User: The target is a GatB/YqeY domain-containing protein from Bacillaceae: MNEEEAVHVLHREQKQRKDSLHEFKKAGREDLKNEVEEELRILSEYLPEQLAQDELETLVKQTIQEVGASSKSDMGKVMSALMPKVKGKADGAQVNQLVKKHLSS
The starting binder is a nanobody: QVQLVETGGGLVQPGGSLRLSCAASGFTIRDYFNGWARQVPGKGLEWVSYIDLDGDTFYQDSVKGRFTISRDNAKSTVYLQMNSLKPEDTAVYYCATSSPDDGPFGGRASWGQGTQVTVSS

In silico complex, binder last:
């Protein structure tokens, strides 16, 4: 398994546990919350630090400027330049939504 | 087991039209990015069009207004209608699907075998 494949698997594992953590917090299950938090700590040792929302938006805007994108007809150009920069640090569906938001039609 | 099979390529005169189909098996295409890329002779692979998870469609500049991507979720098939074809559209066209966390055309995308489109007089 190459590094790219490993990061994908770990990102999926992390997402699943973040979703569970949200549900356990809602239910007040401190025991299950603590267990999932420990699993997330272990996973984080193998993943790059995730980008904060404002960091991701800044990178989106920068990449749009770098490639000269002005409309949604540039979506593939922006995504092609941006995804390598954020791989492992952000969800591709989230990135697609942000780029779509920042480009005029 | 995931399989993608492209059909519909061929030889066509400039100004002509072709419709490419990509039949998917082994999964539900609605939950994935679906798209087309092409390998132009002597150049790298370049994106052509894709559908995102909201169903929005996107096209590179050189094909916008001439190509239309669509999908039929019931038939698990993605289409590319290519109109007003030009010699520079000559390429091997590949369909691709990728999971939401990878983004469109990601390195872990499932790719078809490709179908040749040749636009020549």
């Amino acid at each position: 398994m190459n590094e790219e494949e490993a990061v994908h698997v770990l990102h999926r594992e992390q997402k699943q546990r973040k979703d569970s953590l949200h549900e356990f917090k809602k239910a007040g299950r401190e025991d299950l919350k603590n267990e999932v938090e420990e699993e997330l700590r272990i996973l984080s040792e193998y993943l790059p630090e995730q980008l904060a929302q404002d960091e991701l938006e800044t990178l989106v805007k920068q990449t749009i400027q770098e490639v000269g994108a002005s409309s949604k007809s540039d979506m593939g150009k922006v995504m092609s330049a941006l995804m390598p920069k954020v791989k492992g640090k952000a969800d591709g569906a989230q990135v697609n939504q942000l780029v779509k938001k920042h480009l005029s039609s | 087991q995931v399989q993608l099979v492209e059909t519909g390529g061929g030889l066509v005169q400039p100004g002509g039209s072709l419709r490419l189909s990509c039949a998917a098996s082994g999964f539900t295409i609605r939950d994935y990015f679906n798209g087309w890329a092409r390998q132009v002779p002597g150049k790298g692979l370049e994106w052509v069009s894709y559908i995102d998870l909201d169903g929005d469609t996107f096209y590179q500049d050189s094909v916008k207004g001439r190509f239309t991507i669509s999908r039929d979720n019931a038939k698990s098939t993605v289409y590319l209608q290519m109109n007003s074809l030009k010699p520079e559209d000559t390429a091997v066209y590949y369909c691709a699907t990728s999971s939401p966390d990878d983004g469109p055309f990601g390195g872990r995308a499932s790719w078809g075998q490709g179908t040749q489109v040749t636009v020549s007089s």
Where do they meet?

Reply: On a largely helical surface. Numbering each chain sequentially, the nanobody's CDR2 faces target Met75, Asn96, Gln97 and Lys100, while CDR3 reaches target His8, Met79, Gly92 and Ala93. All structures and outcomes here come from computer prediction rather than measurement.

User: In CDR2, Asp52 hydrogen-bonds to target Asn96 and forms a salt bridge with Lys100, while Phe58 packs on target Lys72, Met75 and Lys100. Say we engineer in Asp52Phe and Phe58Tyr. Gain, loss, or no real change?

Reply: A large predicted loss, with no reliable pose. Phenylalanine cannot make aspartate's polar bonds, though either replacement could be responsible.

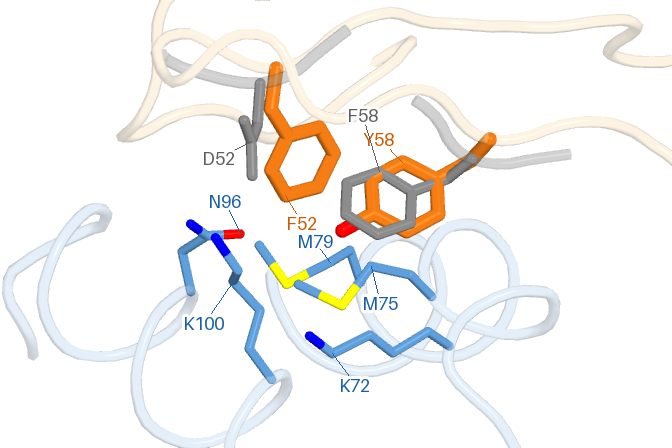
Asp52Phe and Phe58Tyr near target Met75, Asn96 and Lys100, with old side chains gray, new ones orange and target residues blue. In every panel, a dashed line is a polar contact in that particular model; only those that persist from model to model count as bonds in the text.

User: In CDR3, Gly103 grazes target Met83 and Gly92, and Pro104 rests on Met79. Tell me whether Asp52Gln, Gly103Ser and Pro104Phe together affect binding.

Reply: They seem to: predicted binding weakens sharply, and placement becomes uncertain. Glutamine lacks the charge to pair with Lys100, and replacing glycine and proline may also reshape the loop.

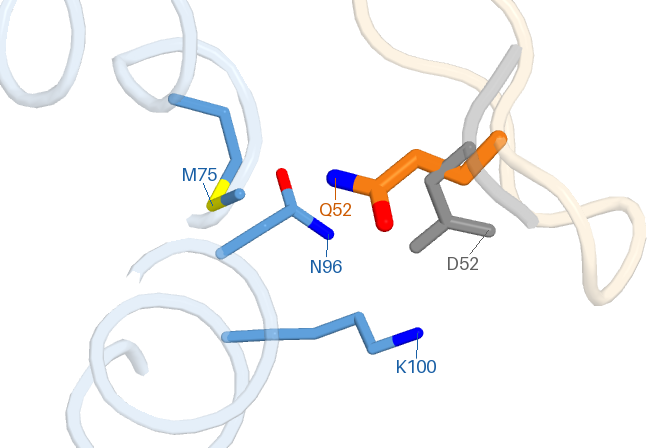
Asp52Gln, overlaid on the earlier pose, with target Met75, Asn96 and Lys100.

User: CDR3's Asp101 makes a backbone-to-backbone hydrogen bond with target Gly92. Consider Asp101Arg. Does it raise, lower, or preserve binding?

Reply: It raises predicted binding, and this variant becomes the current lead. Arginine keeps the backbone bond, hydrogen-bonds to target His11 and Gln50, and packs against His11. Its reach probably helps, as may a positive charge near target Asp91.

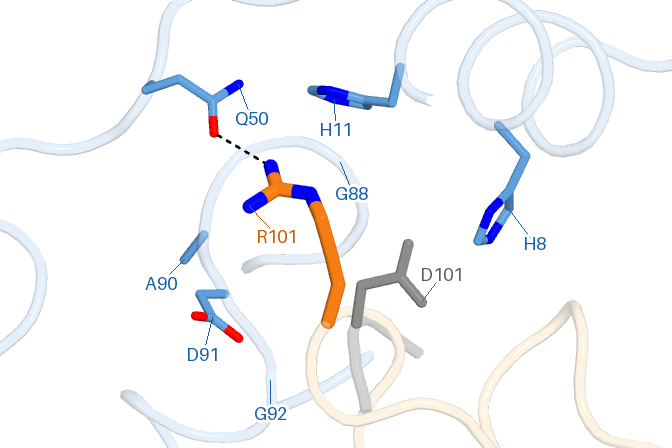
Asp101Arg with target His11, Gln50, Asp91 and Gly92.

User: CDR1's Phe33 lies against target Gly92, Ala93 and Asn96. Is binding lost with Phe33Tyr, Asp52Trp and Pro104Phe?

Reply: Yes, predicted binding declines steeply, and no dependable pose emerges. All three enlarge residues already touching the target, so crowding is plausible, but their effects cannot be separated.

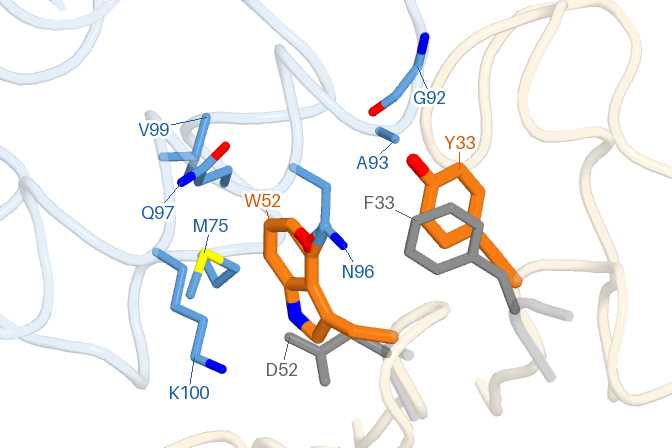
Asp52Trp and Phe33Tyr with target Gly92, Ala93, Asn96 and Lys100.

User: In which direction does Asp52Trp alone push binding, given Asp52's bonds to target Asn96 and Lys100?

Reply: Far downward in the prediction, again without a credible pose. This replacement is enough by itself, probably because a bulky neutral ring cannot substitute for a small carboxylate serving two polar partners.

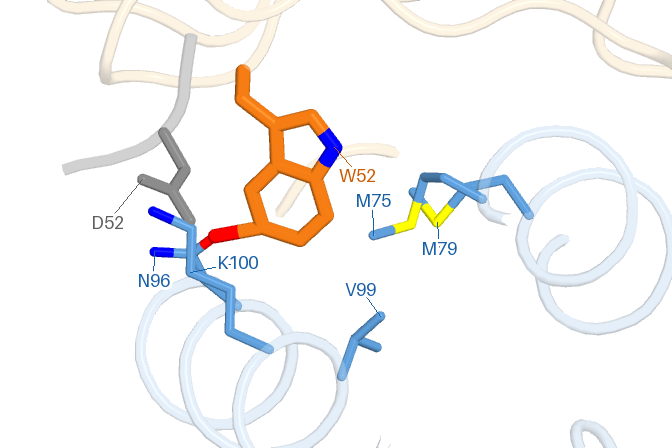
Asp52Trp with target Met75, Asn96 and Lys100.

User: Beside Phe58 and its three contacts, Tyr59 brushes target Ser73. CDR3's Gly106 has no steady partner. Say we introduce Phe58Val, Tyr59Glu and Gly106Ser. Gain, loss, or no real change?

Reply: A predicted gain, making this the current lead. Val58 packs only on Met75, Glu59 skims target Gly76, and Ser106 has no consistent contact. In the framework, Asp61 now packs on target Lys77, and Lys64 hydrogen-bonds to the Ser73 backbone. A smaller residue at 58 may let that edge settle closer, though no single replacement can take the credit.

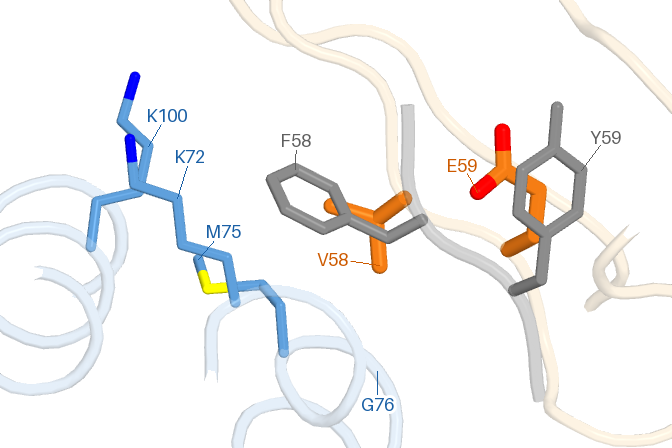
Phe58Val and Tyr59Glu with target Lys72, Met75, Gly76 and Lys100.

User: CDR2's Asp54 bonds to target Gln97 and Lys100. Pro104 still meets Met79, while CDR3's Arg108 now lacks a steady contact. Tell me whether Asp54Tyr, Pro104Ile and Arg108Ile affect binding.

Reply: They seem to: modelled binding weakens greatly, and the pose shifts. Tyr54 merely packs on Gln97, and neither isoleucine holds a contact. Binder Phe105 gains target Met83, but Pro100 loses its backbone bonds to target Gly92 and Ala93. The missing salt bridge and an altered loop could both contribute.

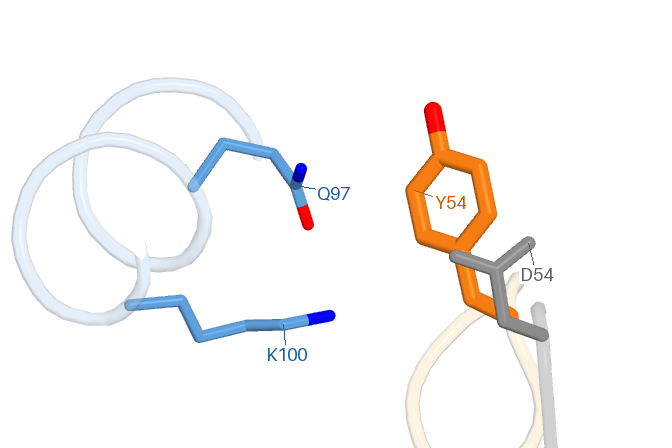
Asp54Tyr near target Gln97 and Lys100, with the old binder overlaid on the new pose.

User: Consider Phe33Tyr, Gly103Val and Arg108Ile, where the first two old residues both border target Gly92 and the third has no regular partner. Is binding raised, lowered, or preserved?

Reply: Lowered substantially, by prediction. Tyr33 only grazes what phenylalanine packed against, Val103 presses on Met83 and Gly92, and Ile108 brushes target Lys15. Arg101 loses its hydrogen bonds to His11 and Gln50, and binder Asp56 stops packing on Lys100. Added bulk around Gly92 may wedge the surfaces apart.

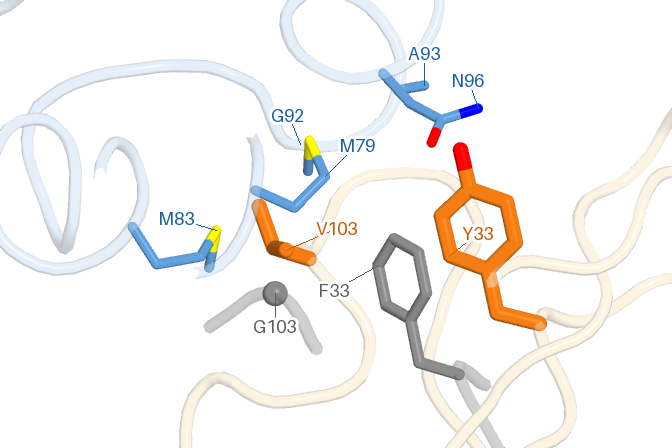
Phe33Tyr and Gly103Val with target Met83, Gly92, Ala93 and Asn96.

User: Is binding lost with just Phe33Gln, replacing the ring on target Gly92, Ala93 and Asn96?

Reply: Yes, predicted binding falls heavily, leaving no trustworthy pose. Glycine and alanine offer a shallow surface that probably suits a flat, nonpolar ring better than a flexible amide.

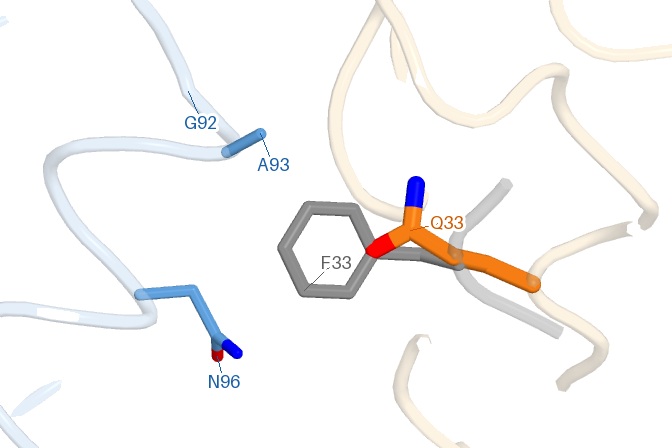
Phe33Gln with target Gly92, Ala93 and Asn96.

User: Like Asp52, CDR2's Asp56 forms a salt bridge with target Lys100, and it packs there too. In which direction do Asp52Asn and Asp56Glu push binding?

Reply: Steeply downward in the model, which cannot place the binder with confidence. Asparagine keeps the size but drops the charge, while glutamate keeps the charge but adds length. Lys100 may need both charge and precise spacing, although neither replacement is isolated.

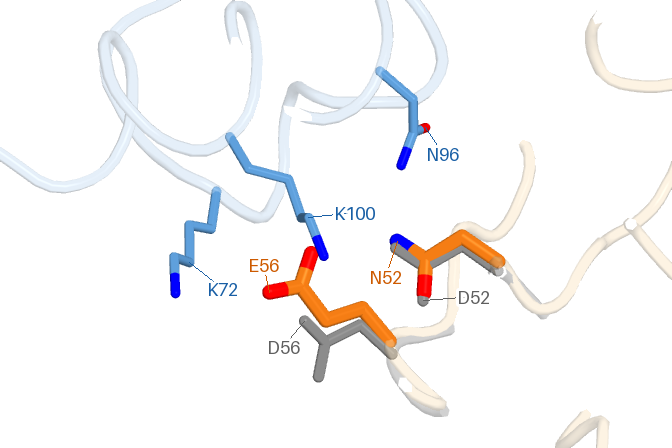
Asp52Asn and Asp56Glu, overlaid on the earlier pose, with target Lys72, Asn96 and Lys100.

User: Say we make Phe33Glu and Asp52Pro, changing two residues that share target Asn96. Gain, loss, or no real change?

Reply: A large computed loss, with the pose unresolved. This puts a charge on the shallow patch and removes a partner of Lys100, and either might suffice.

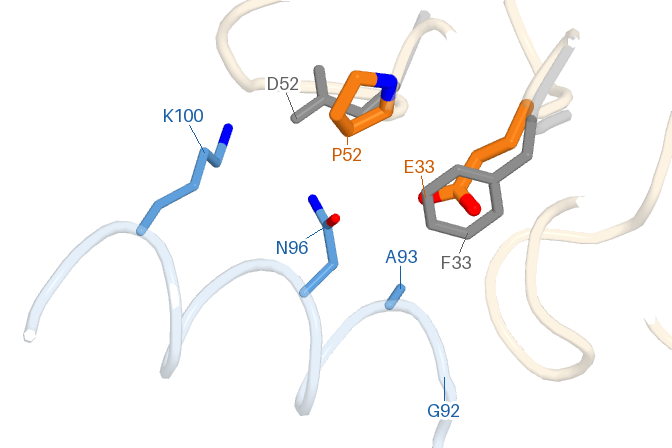
Phe33Glu and Asp52Pro, overlaid on the earlier pose, with target Gly92, Ala93, Asn96 and Lys100.

User: Besides His11, Gln50 and Gly92, Arg101 now touches target Asp91 and the Gly88 backbone. Arg108 has no steady contact. Tell me whether Arg101Gly and Arg108Ser affect binding.

Reply: They seem to: predicted binding weakens, and the pose moves. Gly101 retains only the backbone bond to Gly92, while Ser108 packs on target Lys15. Losing the side chain at 101 is the likelier cause.

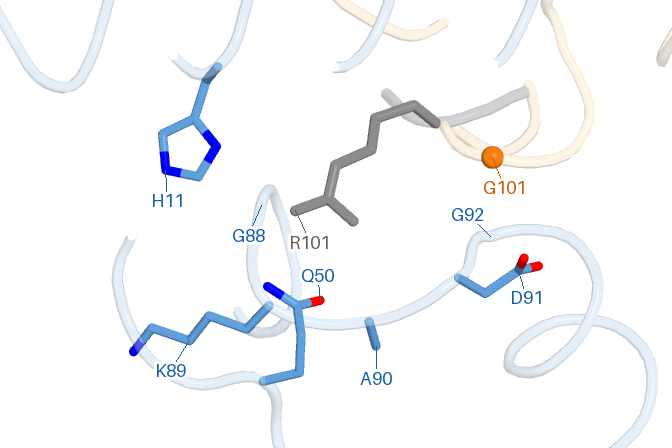
Arg101Gly with target His11, Gln50, Gly88, Asp91 and Gly92.

User: CDR1's Arg30 has no consistent target contact. Consider Arg30Ser. Does it raise, lower, or preserve binding?

Reply: It preserves predicted binding, and the current lead stays. Serine finds no partner either. Arg101 loses its His11 contacts, suggesting those are dispensable.

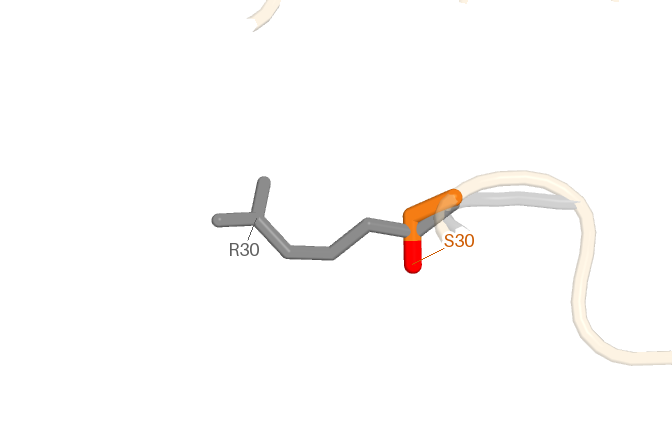
Arg30Ser, with the old binder overlaid on the new pose and no target residue close enough to draw.

User: Is binding lost with Arg101Asp, which restores the original residue where arginine meets target His11, Gln50 and Asp91?

Reply: Yes, predicted binding drops sharply. The Gly92 backbone bond survives, but the side-chain bonds disappear and Asp101 sits near the similarly charged Asp91. Repulsion probably adds to the cost.

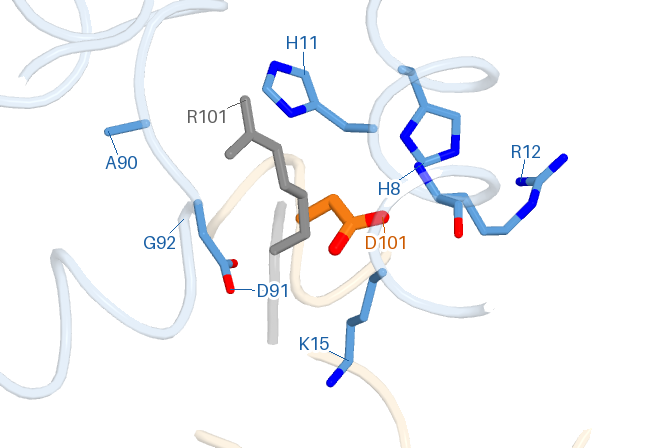
Arg101Asp with target His11, Asp91 and Gly92.

User: Neither CDR1's Tyr32 nor Arg108 steadily touches the target. In which direction do Tyr32Arg and Arg108Met push binding?

Reply: Upward in the prediction, so this becomes the current lead. Neither new residue makes a steady contact. Elsewhere, binder Tyr50 gains target Met79, Phe105 gains Gly76, and Asp102 hydrogen-bonds to His8. Binder Trp47 leaves Gly76, Asp56 stops packing on Lys100, and Pro100 loses its Gly92 bond. The effect looks indirect, and the contacts do not clearly explain it.

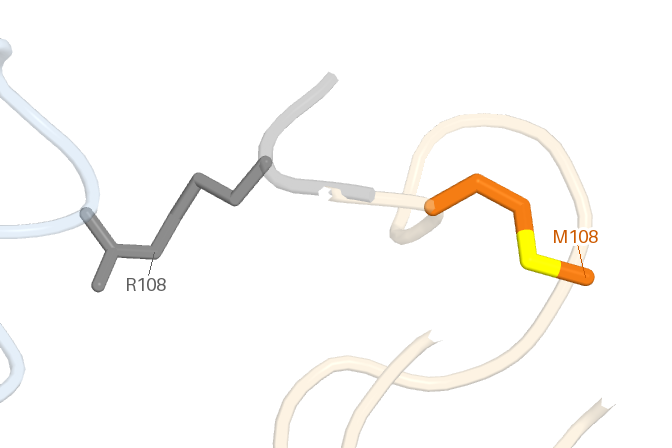
Arg108Met, with the old binder overlaid on the new pose and no target residue close enough to draw.

User: Phe33 still covers its patch, and Arg101 bonds to target His11, Gln50 and Gly92. Say we engineer in Phe33Ile and Arg101Gln. Gain, loss, or no real change?

Reply: A large predicted loss, with a shifted pose. Ile33 keeps only Ala93, and Gln101 just brushes target Lys18. Binder Trp47 picks up target Gly76 and Ser80, but Pro100 loses its Ala93 bond. Two anchors probably weaken together.

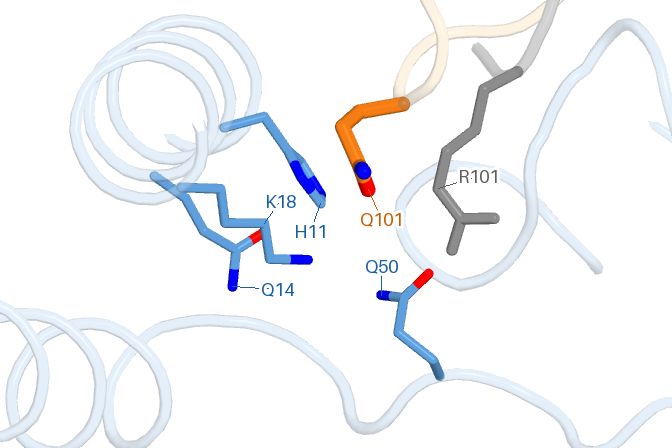
Arg101Gln near target His11, Lys18 and Gln50, with the old binder overlaid on the new pose.

User: In CDR3, Asp102 packs on and bonds to target His8 while near the like-charged Glu4, which Ala109 grazes. Tell me whether Asp102Asn and Ala109Arg affect binding.

Reply: They don't appear to in the prediction, so the current lead stays. Asn102 hydrogen-bonds to Glu4, and Arg109 packs there and forms a salt bridge. However, the His8 contacts vanish and Arg109 approaches positively charged target Lys87, so the effects may cancel.

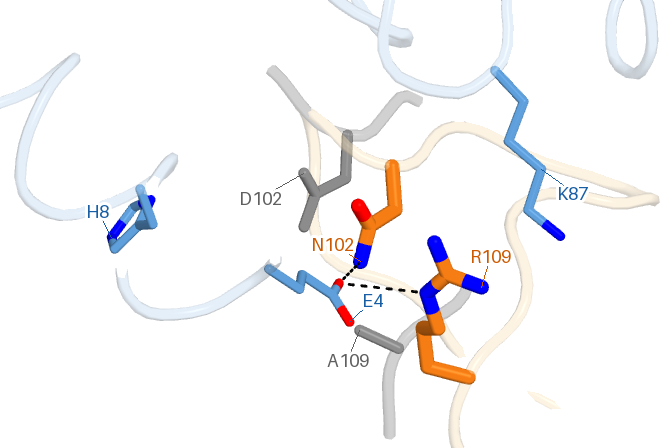
Asp102Asn and Ala109Arg with target Glu4, His8 and Lys87.

User: Which design is best overall?

Reply: The one carrying Tyr32Arg, Phe58Val, Tyr59Glu, Asp101Arg, Gly106Ser and Arg108Met. It has a confidently modelled interface and is predicted to bind far better than the start: QVQLVETGGGLVQPGGSLRLSCAASGFTIRDRFNGWARQVPGKGLEWVSYIDLDGDTVEQDSVKGRFTISRDNAKSTVYLQMNSLKPEDTAVYYCATSSPRDGPFSGMASWGQGTQVTVSS

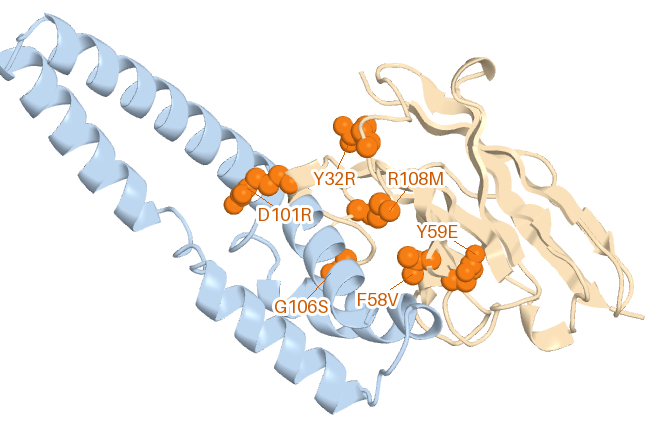
The final complex, with the target pale blue, the binder pale orange and side chains that differ from the start as orange spheres.

User: What does this target want from a binder?

Reply: The predictions favor short acidic side chains at binder positions 52, 54 and 56 around target Lys100, with Asp52 also bonding to Asn96. They favor phenylalanine at 33 against Gly92 and Ala93, and a long, positive arginine at 101 reaching toward Gln50 and Asp91. Binder Tyr50, Val58, Pro104 and Phe105 supply packing across the target's Met75, Met79 and Met83, while the CDR3 backbone bonds to Gly92 and Ala93.

They disfavor replacing Asp52 or Phe33 and putting an acid at 101. Bulkier residues at 103 and 104 also look risky, though these appear only in combinations. Binder positions 30, 32, 58, 59, 106 and 108 offer more room for change.